# Designing a minibinder for RecX, step by step

The target is regulatory protein RecX from unclassified Acidobacteriota.

Target sequence: MNEIYGHALKLLSARDYTVAKLREKLEAKFGRVPDEVLDRLIRKRFLDDRRFAENYVDKRKNRGAVALREELLARGVEADLAGEILAGSGWPSLPDAVKAKMNDWNLRAPLQSRDAGRLFRALLRLGYDEDAIREEIERLEQ

Starting binder: SRRAEAKAKMKKALQEQLKNERAGILSRIPIAVEEAKMLADESGKLTKEEAVEKLKKVMAQLIKNLGGSEEENKKFEEEVNKAIDELAAE

Predicted starting complex, target first:
């Protein structure tokens, strides 16, 4: 108990974790981890999946919701919580992200094919929905 | 001049990095205090007060390693020590 709890505190002092990822890390070193270890860390607010997800998204404001959701799930955030965080976050909608990219790249409608392609790939890399990107770009080519 | 503009940019970038690293130190103080208290309880050879003083020494070295001015580091160290004392009293 105290050895595992002490190691958990060391890990948390270096970086934040979700409950699932910290359990995974502790199990890799110690085998079975008593639930009380994780429960104590949660009660003291040293583990907080909501805080983890909020901070993760806040640091990555130019990524789209699709990419952020997949990244949060991969890091152990439950799907309902990830959905809640992304619905309530201040990350940009696709139209706002398009507007920001066009301003940054000094682009004007109607877009030439080369610029439309660049914009499509950049937004896809940020994790916006492919069909939504196509729809938006078609509007800008008019 | 170009040299003066480059120097100002570098200074601004270094100050922003220092601000971020100091915020990181502050955010981890509650966990560090919990660890110090636990070590004192388990060892039996170290009082809580002694464990807290060791933590303060570790933090002072981390602050020095960040590379701010002596005046800035002393001010920040006072802030860190205050936070440690408040949490240790709980």
């Amino acid at each position: 108990m105290n050895e595992i709890y002490g190691h958990a505190l060391k890990l948390l002092s270096a970086r934040d974790y979700t409950v699932a990822k910290l359990r995974e890390k502790l199990e890799a070193k110690f085998g079975r981890v008593p639930d009380e270890v994780l429960d104590r860390l949660i009660r003291k607010r040293f583990l907080d999946d909501r805080r983890f997800a909020e901070n993760y998204v806040d640091k990555r404001k130019n990524r789209g919701a699709v990419a952020l959701r997949e990244e949060l799930l991969a890091r152990g955030v439950e799907a309902d919580l990830a959905g809640e965080i992304l619905a309530g976050s201040g990350w940009p909608s696709l139209p706002d992200a398009v507007k920001a990219k066009m301003n940054d790249w000094n682009l004007r409608a109607p877009l030439q094919s080369r610029d439309a392609g660049r914009l499509f790939r950049a937004l896809l890399r940020l994790g916006y929905d492919e069909d939504a990107i196509r729809e938006e770009i078609e509007r800008l080519e008019q | 001049s170009r040299r003066a503009e480059a120097k100002a940019k570098m200074k601004k970038a270094l100050q922003e990095q220092l601000k971020n690293e100091r915020a990181g130190i502050l955010s981890r103080i509650p966990i560090a205090v919990e660890e110090a208290k636990m070590l004192a309880d388990e060892s039996g050879k170290l009082t809580k007060e002694e464990a807290v003083e060791k933590l303060k020494k570790v933090m002072a070295q981390l602050i020095k390693n960040l590379g701010g001015s002596e005046e800035e580091n002393k001010k920040f160290e006072e802030e860190v020590n205050k936070a440690i004392d408040e949490l240790a009293a709980e």

Every structure and binding effect here is computed rather than measured, so read each as a prediction.

## Step 1: E35D/M38Q

On binder helix 1, Met38 rests against the target's Tyr5, Gly6 and Leu9, while Glu35 grazes its Leu9 and Lys10. Is E35D/M38Q a good or bad idea for binding?

Result: A bad idea; predicted binding drops, and the starting design remains the running best. No reliable binding pose emerges. Polar glutamine may suit this nonpolar patch less than methionine, though Asp35 could also contribute.

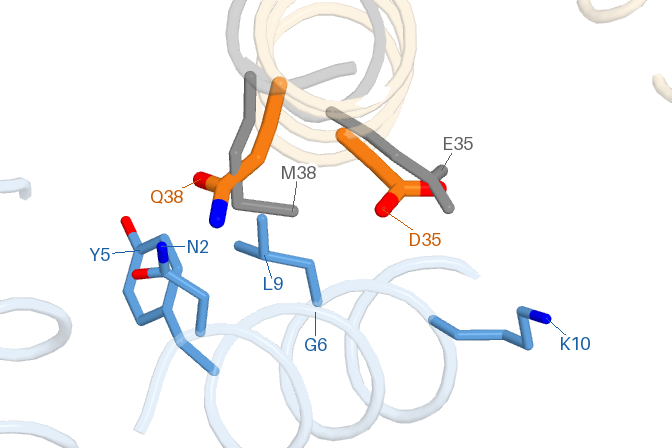
M38Q and E35D near target Tyr5, Gly6, Leu9 and Lys10, with old side chains gray, new ones orange and target residues blue. The close-ups each come from a single predicted structure, whose polar contacts are dashed; a bond that most other predictions lack is treated as absent in the text.

## Step 2: R28E/E42Q

Binder Arg28 hydrogen-bonds to the target's Leu12 backbone and leans on its Ser13. Binder Glu42 hydrogen-bonds to target Asn2. Does R28E/E42Q gain or lose affinity?

Result: It loses a great deal of predicted affinity, and its placement becomes uncertain. A glutamate side chain cannot donate arginine's hydrogen bond, which may explain part of the loss.

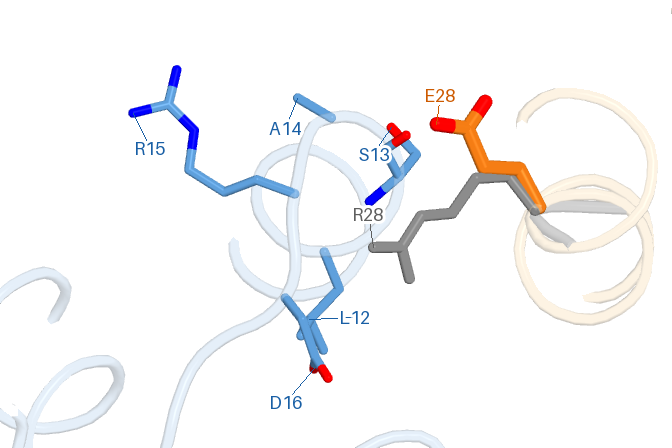
R28E overlaid on the earlier pose, beside target Leu12 through Asp16.

## Step 3: R28Y/E34D

Binder Arg28 holds the target's Leu12 backbone. Binder Glu34 hydrogen-bonds to target Tyr5, forms a salt bridge with Lys44 and lies against Leu9 and Phe46. Would R28Y/E34D be worth keeping?

Result: No, modelled binding declines sharply, with no dependable pose. Aspartate keeps the charge but is one carbon shorter, so it may fall short of its partners, while tyrosine lacks arginine's flexible reach.

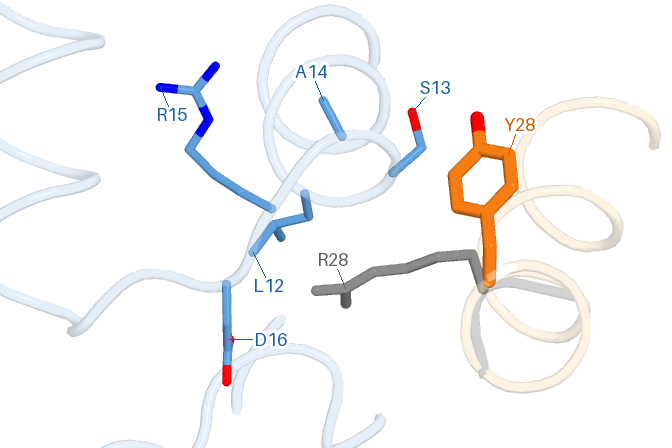
R28Y superimposed on the earlier pose, near target Leu12 through Asp16.

## Step 4: E34Q/E42K

Binder Glu34 pairs with target Lys44 and Tyr5, and binder Glu42 with target Asn2. Does E34Q/E42K damage binding?

Result: It does; predicted binding suffers badly, and the complex is poorly defined. Neutral glutamine cannot form a salt bridge, and lysine reverses the charge at position 42. Either change could weaken attraction to this lysine- and arginine-rich site.

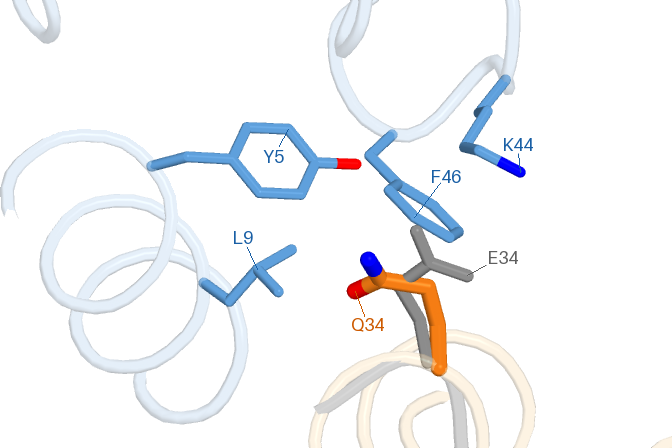
E34Q overlaid on the earlier pose, with target Tyr5, Leu9, Lys44 and Phe46.

## Step 5: R28Y/E42D

Binder Arg28 and Glu42 hydrogen-bond to the target's Leu12 backbone and Asn2, respectively. Is binding worse or better with R28Y/E42D?

Result: Worse, by prediction, with no trustworthy pose. The loss is smaller than in step 3, which shares R28Y, suggesting that shortening binder Glu34 costs more than shortening Glu42.

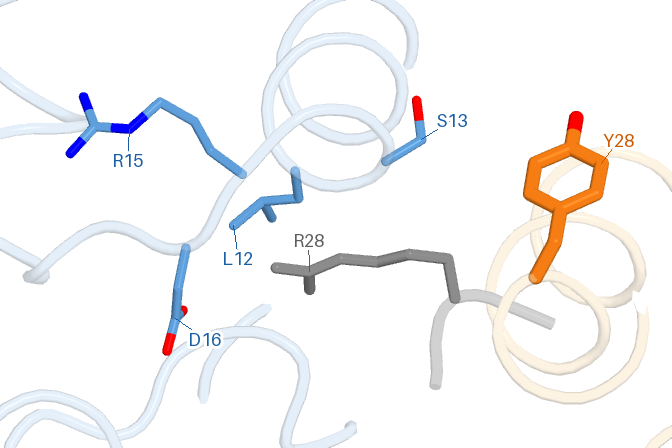
R28Y beside target Leu12, Ser13, Arg15 and Asp16.

## Step 6: M38L/E70P

Binder Met38 covers target Tyr5, Gly6 and Leu9, whereas Glu70, on binder helix 3, makes no lasting target contact. M38L/E70P: good idea or bad?

Result: Good; predicted affinity rises, and this becomes the running best. Leu38 sits against target Asn2 and Tyr5, Pro70 stays off the interface, and binder Arg28 stops leaning on target Ser13. Leucine may offer a less flexible nonpolar surface, but its effect cannot be separated from the proline's.

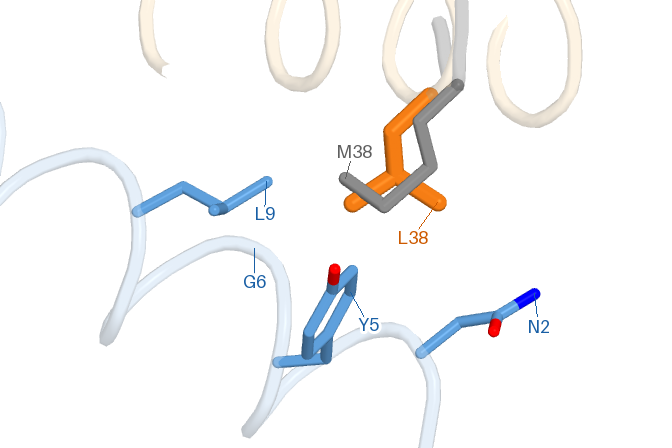
M38L near target Asn2, Tyr5, Gly6 and Leu9.

## Step 7: E34L/E35A

Binder Glu34 bonds with target Tyr5 and Lys44, and both it and neighboring Glu35 touch target Leu9. Does E34L/E35A gain or lose affinity relative to the running best?

Result: Computed affinity falls steeply, leaving no convincing pose. Leucine cannot replace the hydrogen bond or salt bridge, and alanine offers less surface to pack with; both may matter.

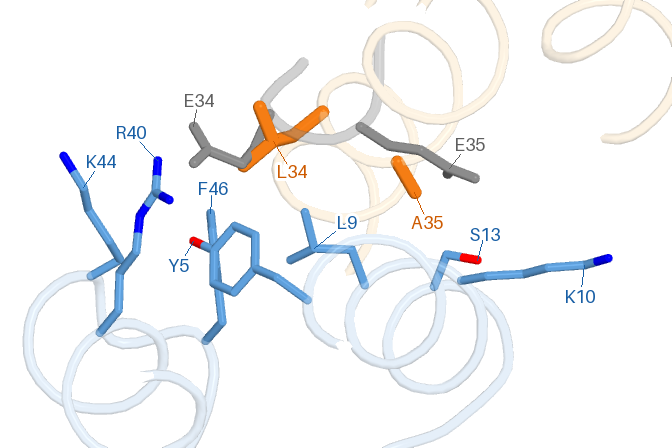
E34L and E35A with target Tyr5, Leu9, Lys44 and Phe46.

## Step 8: I31N/E35Q

Binder Ile31 nestles among target Leu9, Leu12, Ser13 and Phe46, and binder Glu35 also meets that Leu9. Would I31N/E35Q be worth adopting?

Result: No, predicted binding is far weaker, and the binder cannot be placed reliably. Polar asparagine is probably a poor match for this largely hydrophobic patch, although it is not tested apart from E35Q.

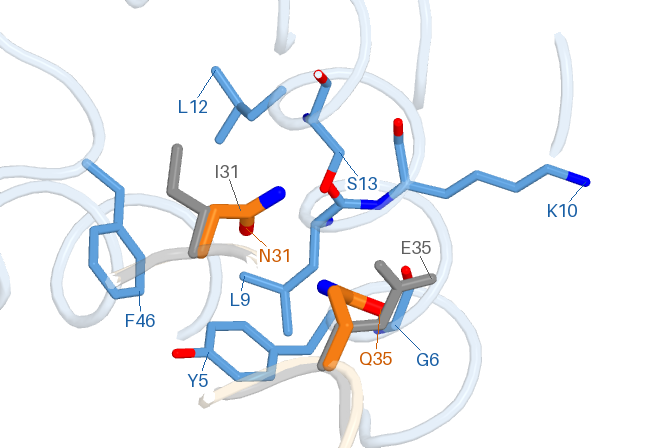
I31N and E35Q overlaid on the earlier pose, near target Leu9, Leu12, Ser13 and Phe46.

## Step 9: P30Y/L38H

Binder Pro30 touches target Phe46, and binder Leu38 touches target Asn2 and Tyr5. Does P30Y/L38H harm binding?

Result: It does; modelled binding suffers. Tyr30 still meets target Phe46, while His38 hydrogen-bonds to the target's Asn2 backbone and contacts its Tyr5 and Leu9. Binder Glu34 loses its packing against target Tyr5, but other contacts are gained, so the interface does not clearly explain the drop.

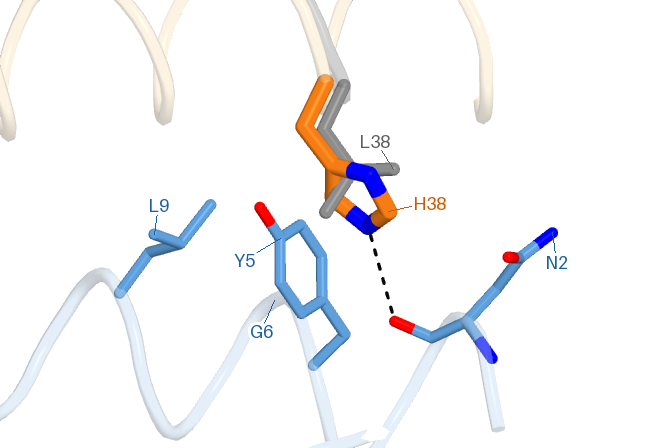
L38H beside target Asn2, Tyr5, Gly6 and Leu9.

## Step 10: E34I/E42L

Binder Glu34 engages target Tyr5, Leu9, Lys44 and Phe46, while binder Glu42 now only brushes target Asn2 and Glu3. Is binding better or worse with E34I/E42L?

Result: It is predicted to be worse. The binder adopts a different pose, with Ile34 on target Leu9 and Lys10 and Leu42 on target Phe46. The glutamate's polar bonds at position 34 may help set the helix's alignment.

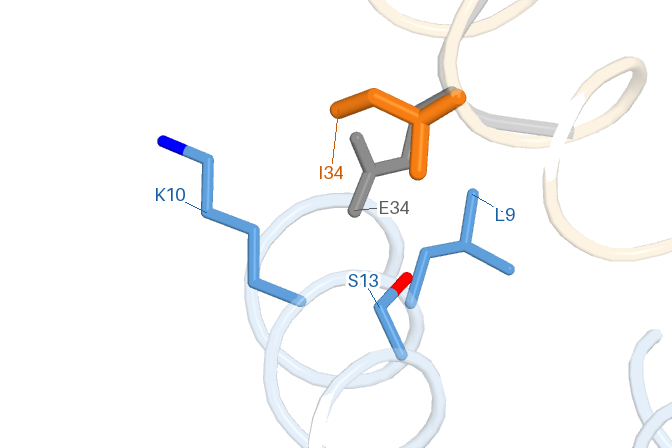
E34I near target Leu9, Lys10 and Ser13, with the earlier binder laid onto the variant's pose.

## Step 11: R28D/P30L

In the running best, Arg28 only skims target Ser13, and Pro30 lies against target Phe46. Is R28D/P30L a good or bad idea?

Result: A bad one; predicted binding drops heavily, and no clear pose remains. Those modest contacts hardly explain so large a loss. Aspartate might be repelled by nearby target Asp16, or replacing proline might reshape the binder's helix.

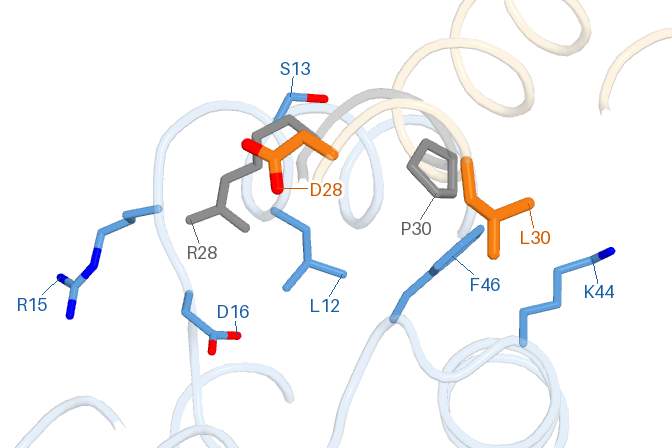
R28D and P30L overlaid on the earlier pose, with target Ser13, Asp16 and Phe46.

## Step 12: E35Y/L38Y

Binder Glu35 contacts target Leu9, and binder Leu38 contacts target Asn2 and Tyr5. Does E35Y/L38Y lose or gain affinity?

Result: It gains predicted affinity and becomes the running best. Tyr35 spreads over target Gly6, Leu9 and Lys10, and Tyr38 over target Asn2 and Gly6. Binder Arg28 also settles against target Ser13 and Ala14. Glycine has no side chain, so the rings plausibly fill the hollow it leaves on the target helix.

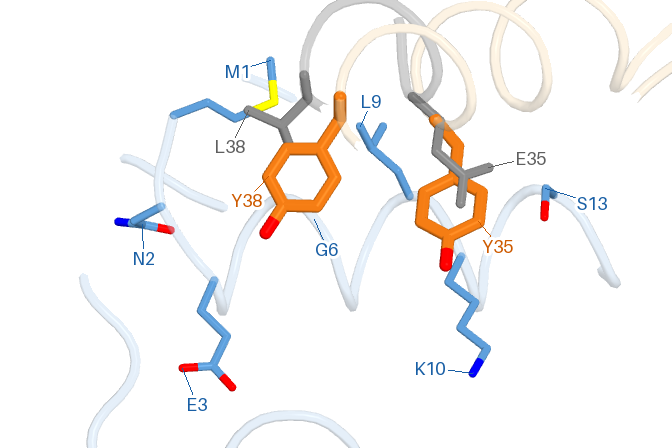
L38Y and E35Y near target Asn2, Gly6, Leu9 and Lys10.

## Step 13: Y35K/Y38M

Binder Tyr35 and Tyr38 together cover target Asn2, Gly6, Leu9 and Lys10. Would Y35K/Y38M be worth keeping?

Result: No, computed binding declines. Lys35 touches target Leu9 and hydrogen-bonds to Ser13, while Met38 meets target Asn2, Tyr5 and Gly6. Binder Arg28 loses its hold on target Ser13 and Ala14, including a hydrogen bond to the Ser13 backbone. That loss, with the reduced aromatic surface, may outweigh the new bond.

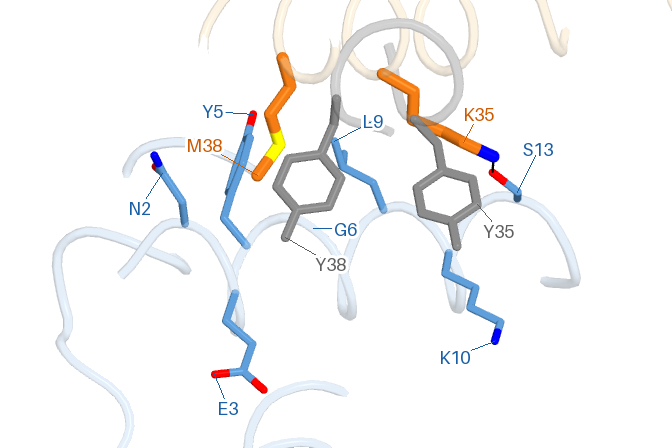
Y38M and Y35K with target Asn2, Tyr5, Gly6, Leu9 and Ser13.

## Step 14: R22P/P70E

Neither Arg22, on binder helix 1, nor Pro70, on helix 3, keeps up a contact with the target. Does R22P/P70E damage binding?

Result: It does, severely, in the prediction. Neither new residue engages the target, yet the pose shifts and binder Arg28 loses its bond to the target's Ser13 backbone. Since P70E restores the starting residue, the likelier cause is Pro22 distorting the binding helix, as proline cannot donate a backbone hydrogen bond.

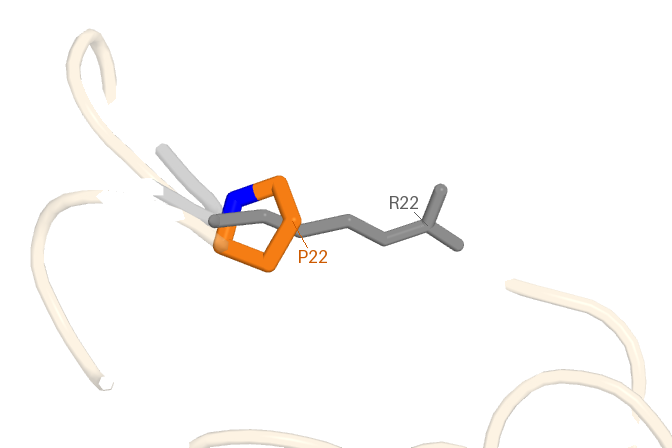
R22P, with no target residue close enough to draw.

## Step 15: A32E/Y38F

Binder Ala32 lightly touches target Ser13, and binder Tyr38 rests on target Asn2 and Gly6. Is binding worse or better with A32E/Y38F?

Result: Modelled binding is worse. Glu32 still only grazes target Ser13, and Phe38 contacts target Asn2, Tyr5, Gly6 and Leu9. However, binder Ile31 parts from target Leu9, and binder Arg28 from target Ala14. Closer packing in one place may come at the expense of contacts farther along the helix.

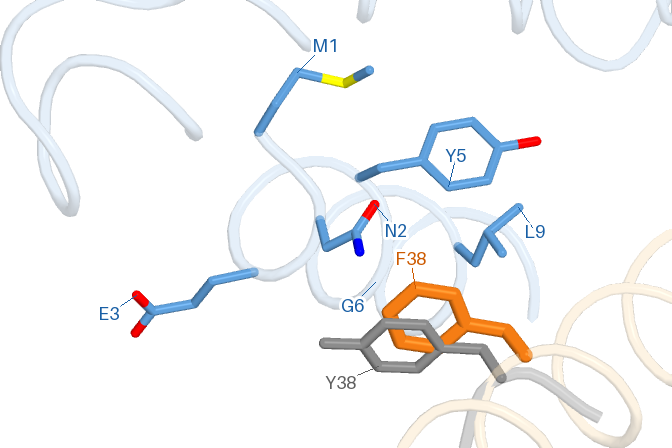
Y38F beside target Asn2, Tyr5, Gly6 and Leu9.

## Step 16: S27E/I29V

Ser27 and Ile29 sit on binder helix 1 without any persistent target contact. S27E/I29V: good idea or bad?

Result: Good; predicted affinity rises, and both substitutions join the running best. Glu27 forms a salt bridge with target Arg51 and a hydrogen bond with Asn55, while Val29 stays clear. These bonds probably outweigh the like charge of nearby target Asp16 and binder Arg28's lost contacts with target Ala14 and the Ser13 backbone. An indirect contribution from valine remains possible.

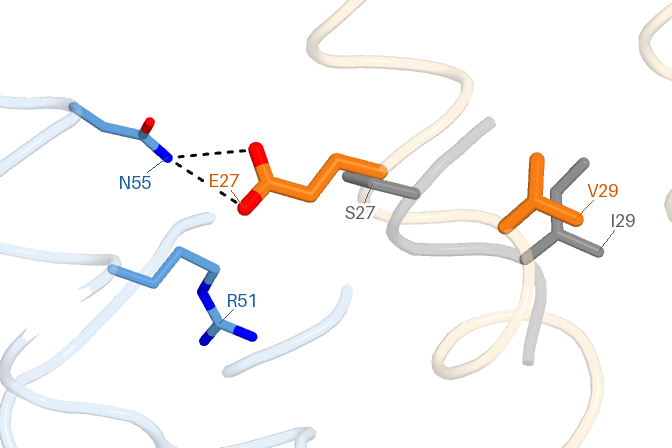
S27E and I29V with target Arg51 and Asn55.

## Step 17: R28Q/E34S

Binder Arg28 now bonds to the target's Leu12 backbone and touches its Ser13 and Asp16, close to the like-charged Arg51. Binder Glu34 bridges to target Arg40 and Lys44 and hydrogen-bonds to Tyr5. Does R28Q/E34S gain or lose affinity?

Result: It loses much of its predicted affinity and has no settled pose. Serine is uncharged and probably too short for that network, and any repulsion that glutamine relieves does not appear to compensate.

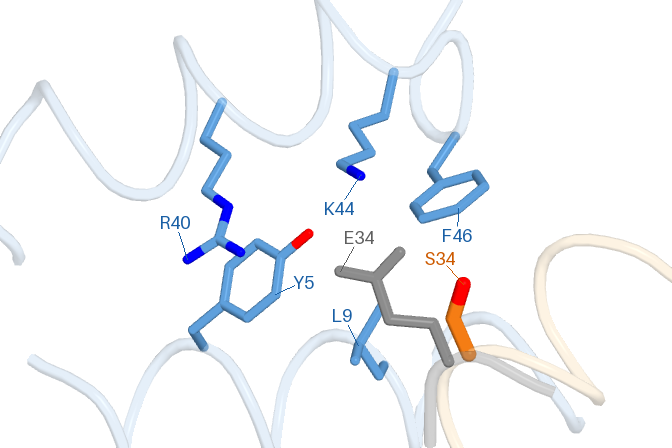
E34S near target Tyr5, Leu9, Arg40, Lys44 and Phe46.

## Step 18: R28F/Y38F

Binder Arg28 contacts target Leu12, Ser13 and Asp16, while binder Tyr38 lies over target Gly6. Would R28F/Y38F be worth adopting?

Result: No, expected binding declines greatly. Phe28 rests on target Arg15 and Asp16 but cannot make arginine's hydrogen bond, a likely cost. Phe38 meets target Asn2, Gly6 and Leu9. Binder Glu34 no longer packs against target Tyr5 and, as in step 15, binder Ile31 leaves target Leu9.

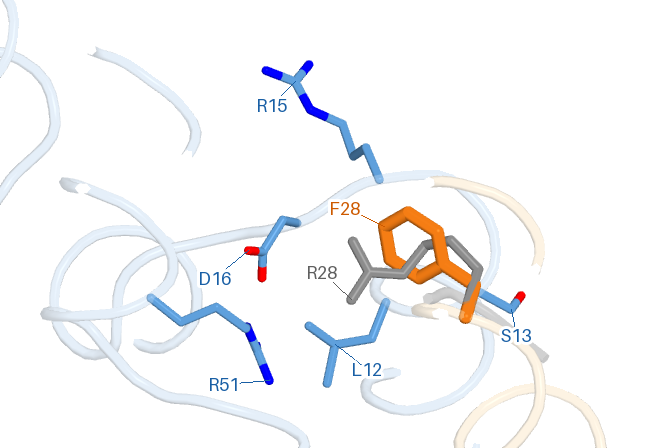
R28F with target Leu12, Ser13, Arg15, Asp16 and Arg51.

## Step 19: K37F/L62K

Lys37, on binder helix 1, and Leu62, on helix 2, have no regular target contact. Does K37F/L62K hurt binding?

Result: It doesn't; predicted binding improves, and both substitutions are kept. Phe37 remains off the interface and Lys62 just brushes target Ser13, so their contacts do not explain the gain.

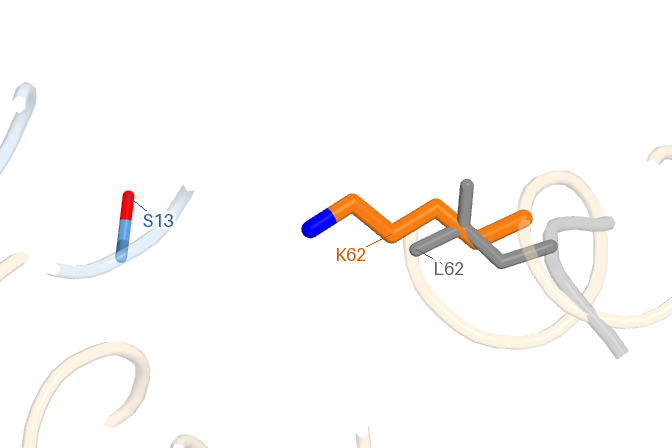
L62K near target Ser13.

## What RecX wants from a binder

The overall best design carries S27E/I29V/E35Y/K37F/M38Y/L62K/E70P. It is predicted to bind far better than the starting design, and its interface is modelled with confidence.

Final binder: SRRAEAKAKMKKALQEQLKNERAGILERVPIAVEYAFYLADESGKLTKEEAVEKLKKVMAQKIKNLGGSPEENKKFEEEVNKAIDELAAE

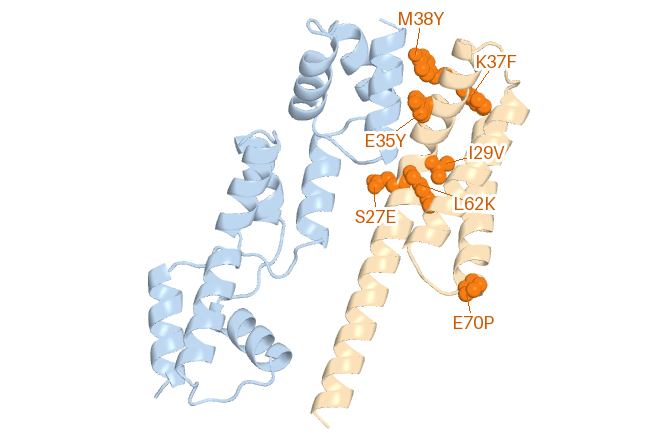
The whole final complex, with the target pale blue, the binder pale orange and side chains that differ from the start as orange spheres.

The predictions favor an interface carried by binder helix 1, though substitutions come in pairs and each position's role is therefore inferred. At the center, they favor hydrophobic Ile31 against target Leu9, Leu12 and Phe46, and the long, acidic Glu34 reaching target Tyr5, Arg40 and Lys44. On one side, binder Tyr35 covers target Leu9 and Lys10, and binder Tyr38 covers target Asn2 and Gly6.

On the other side, they favor binder Arg28, which donates a hydrogen bond to the target backbone at Leu12 or, in the final design, Ser13. Binder Glu27 hydrogen-bonds to target Asn55, although its bridge to target Arg51 is absent from the final model. That model also shows a salt bridge between binder Lys9 and target Asp104.

The predictions disfavor every tested pair that replaces binder Arg28 or Glu34, makes position 31 polar or exchanges Tyr38 for phenylalanine. They also argue against a proline at position 22, where a change away from the interface appears able to disturb the helix that does the binding.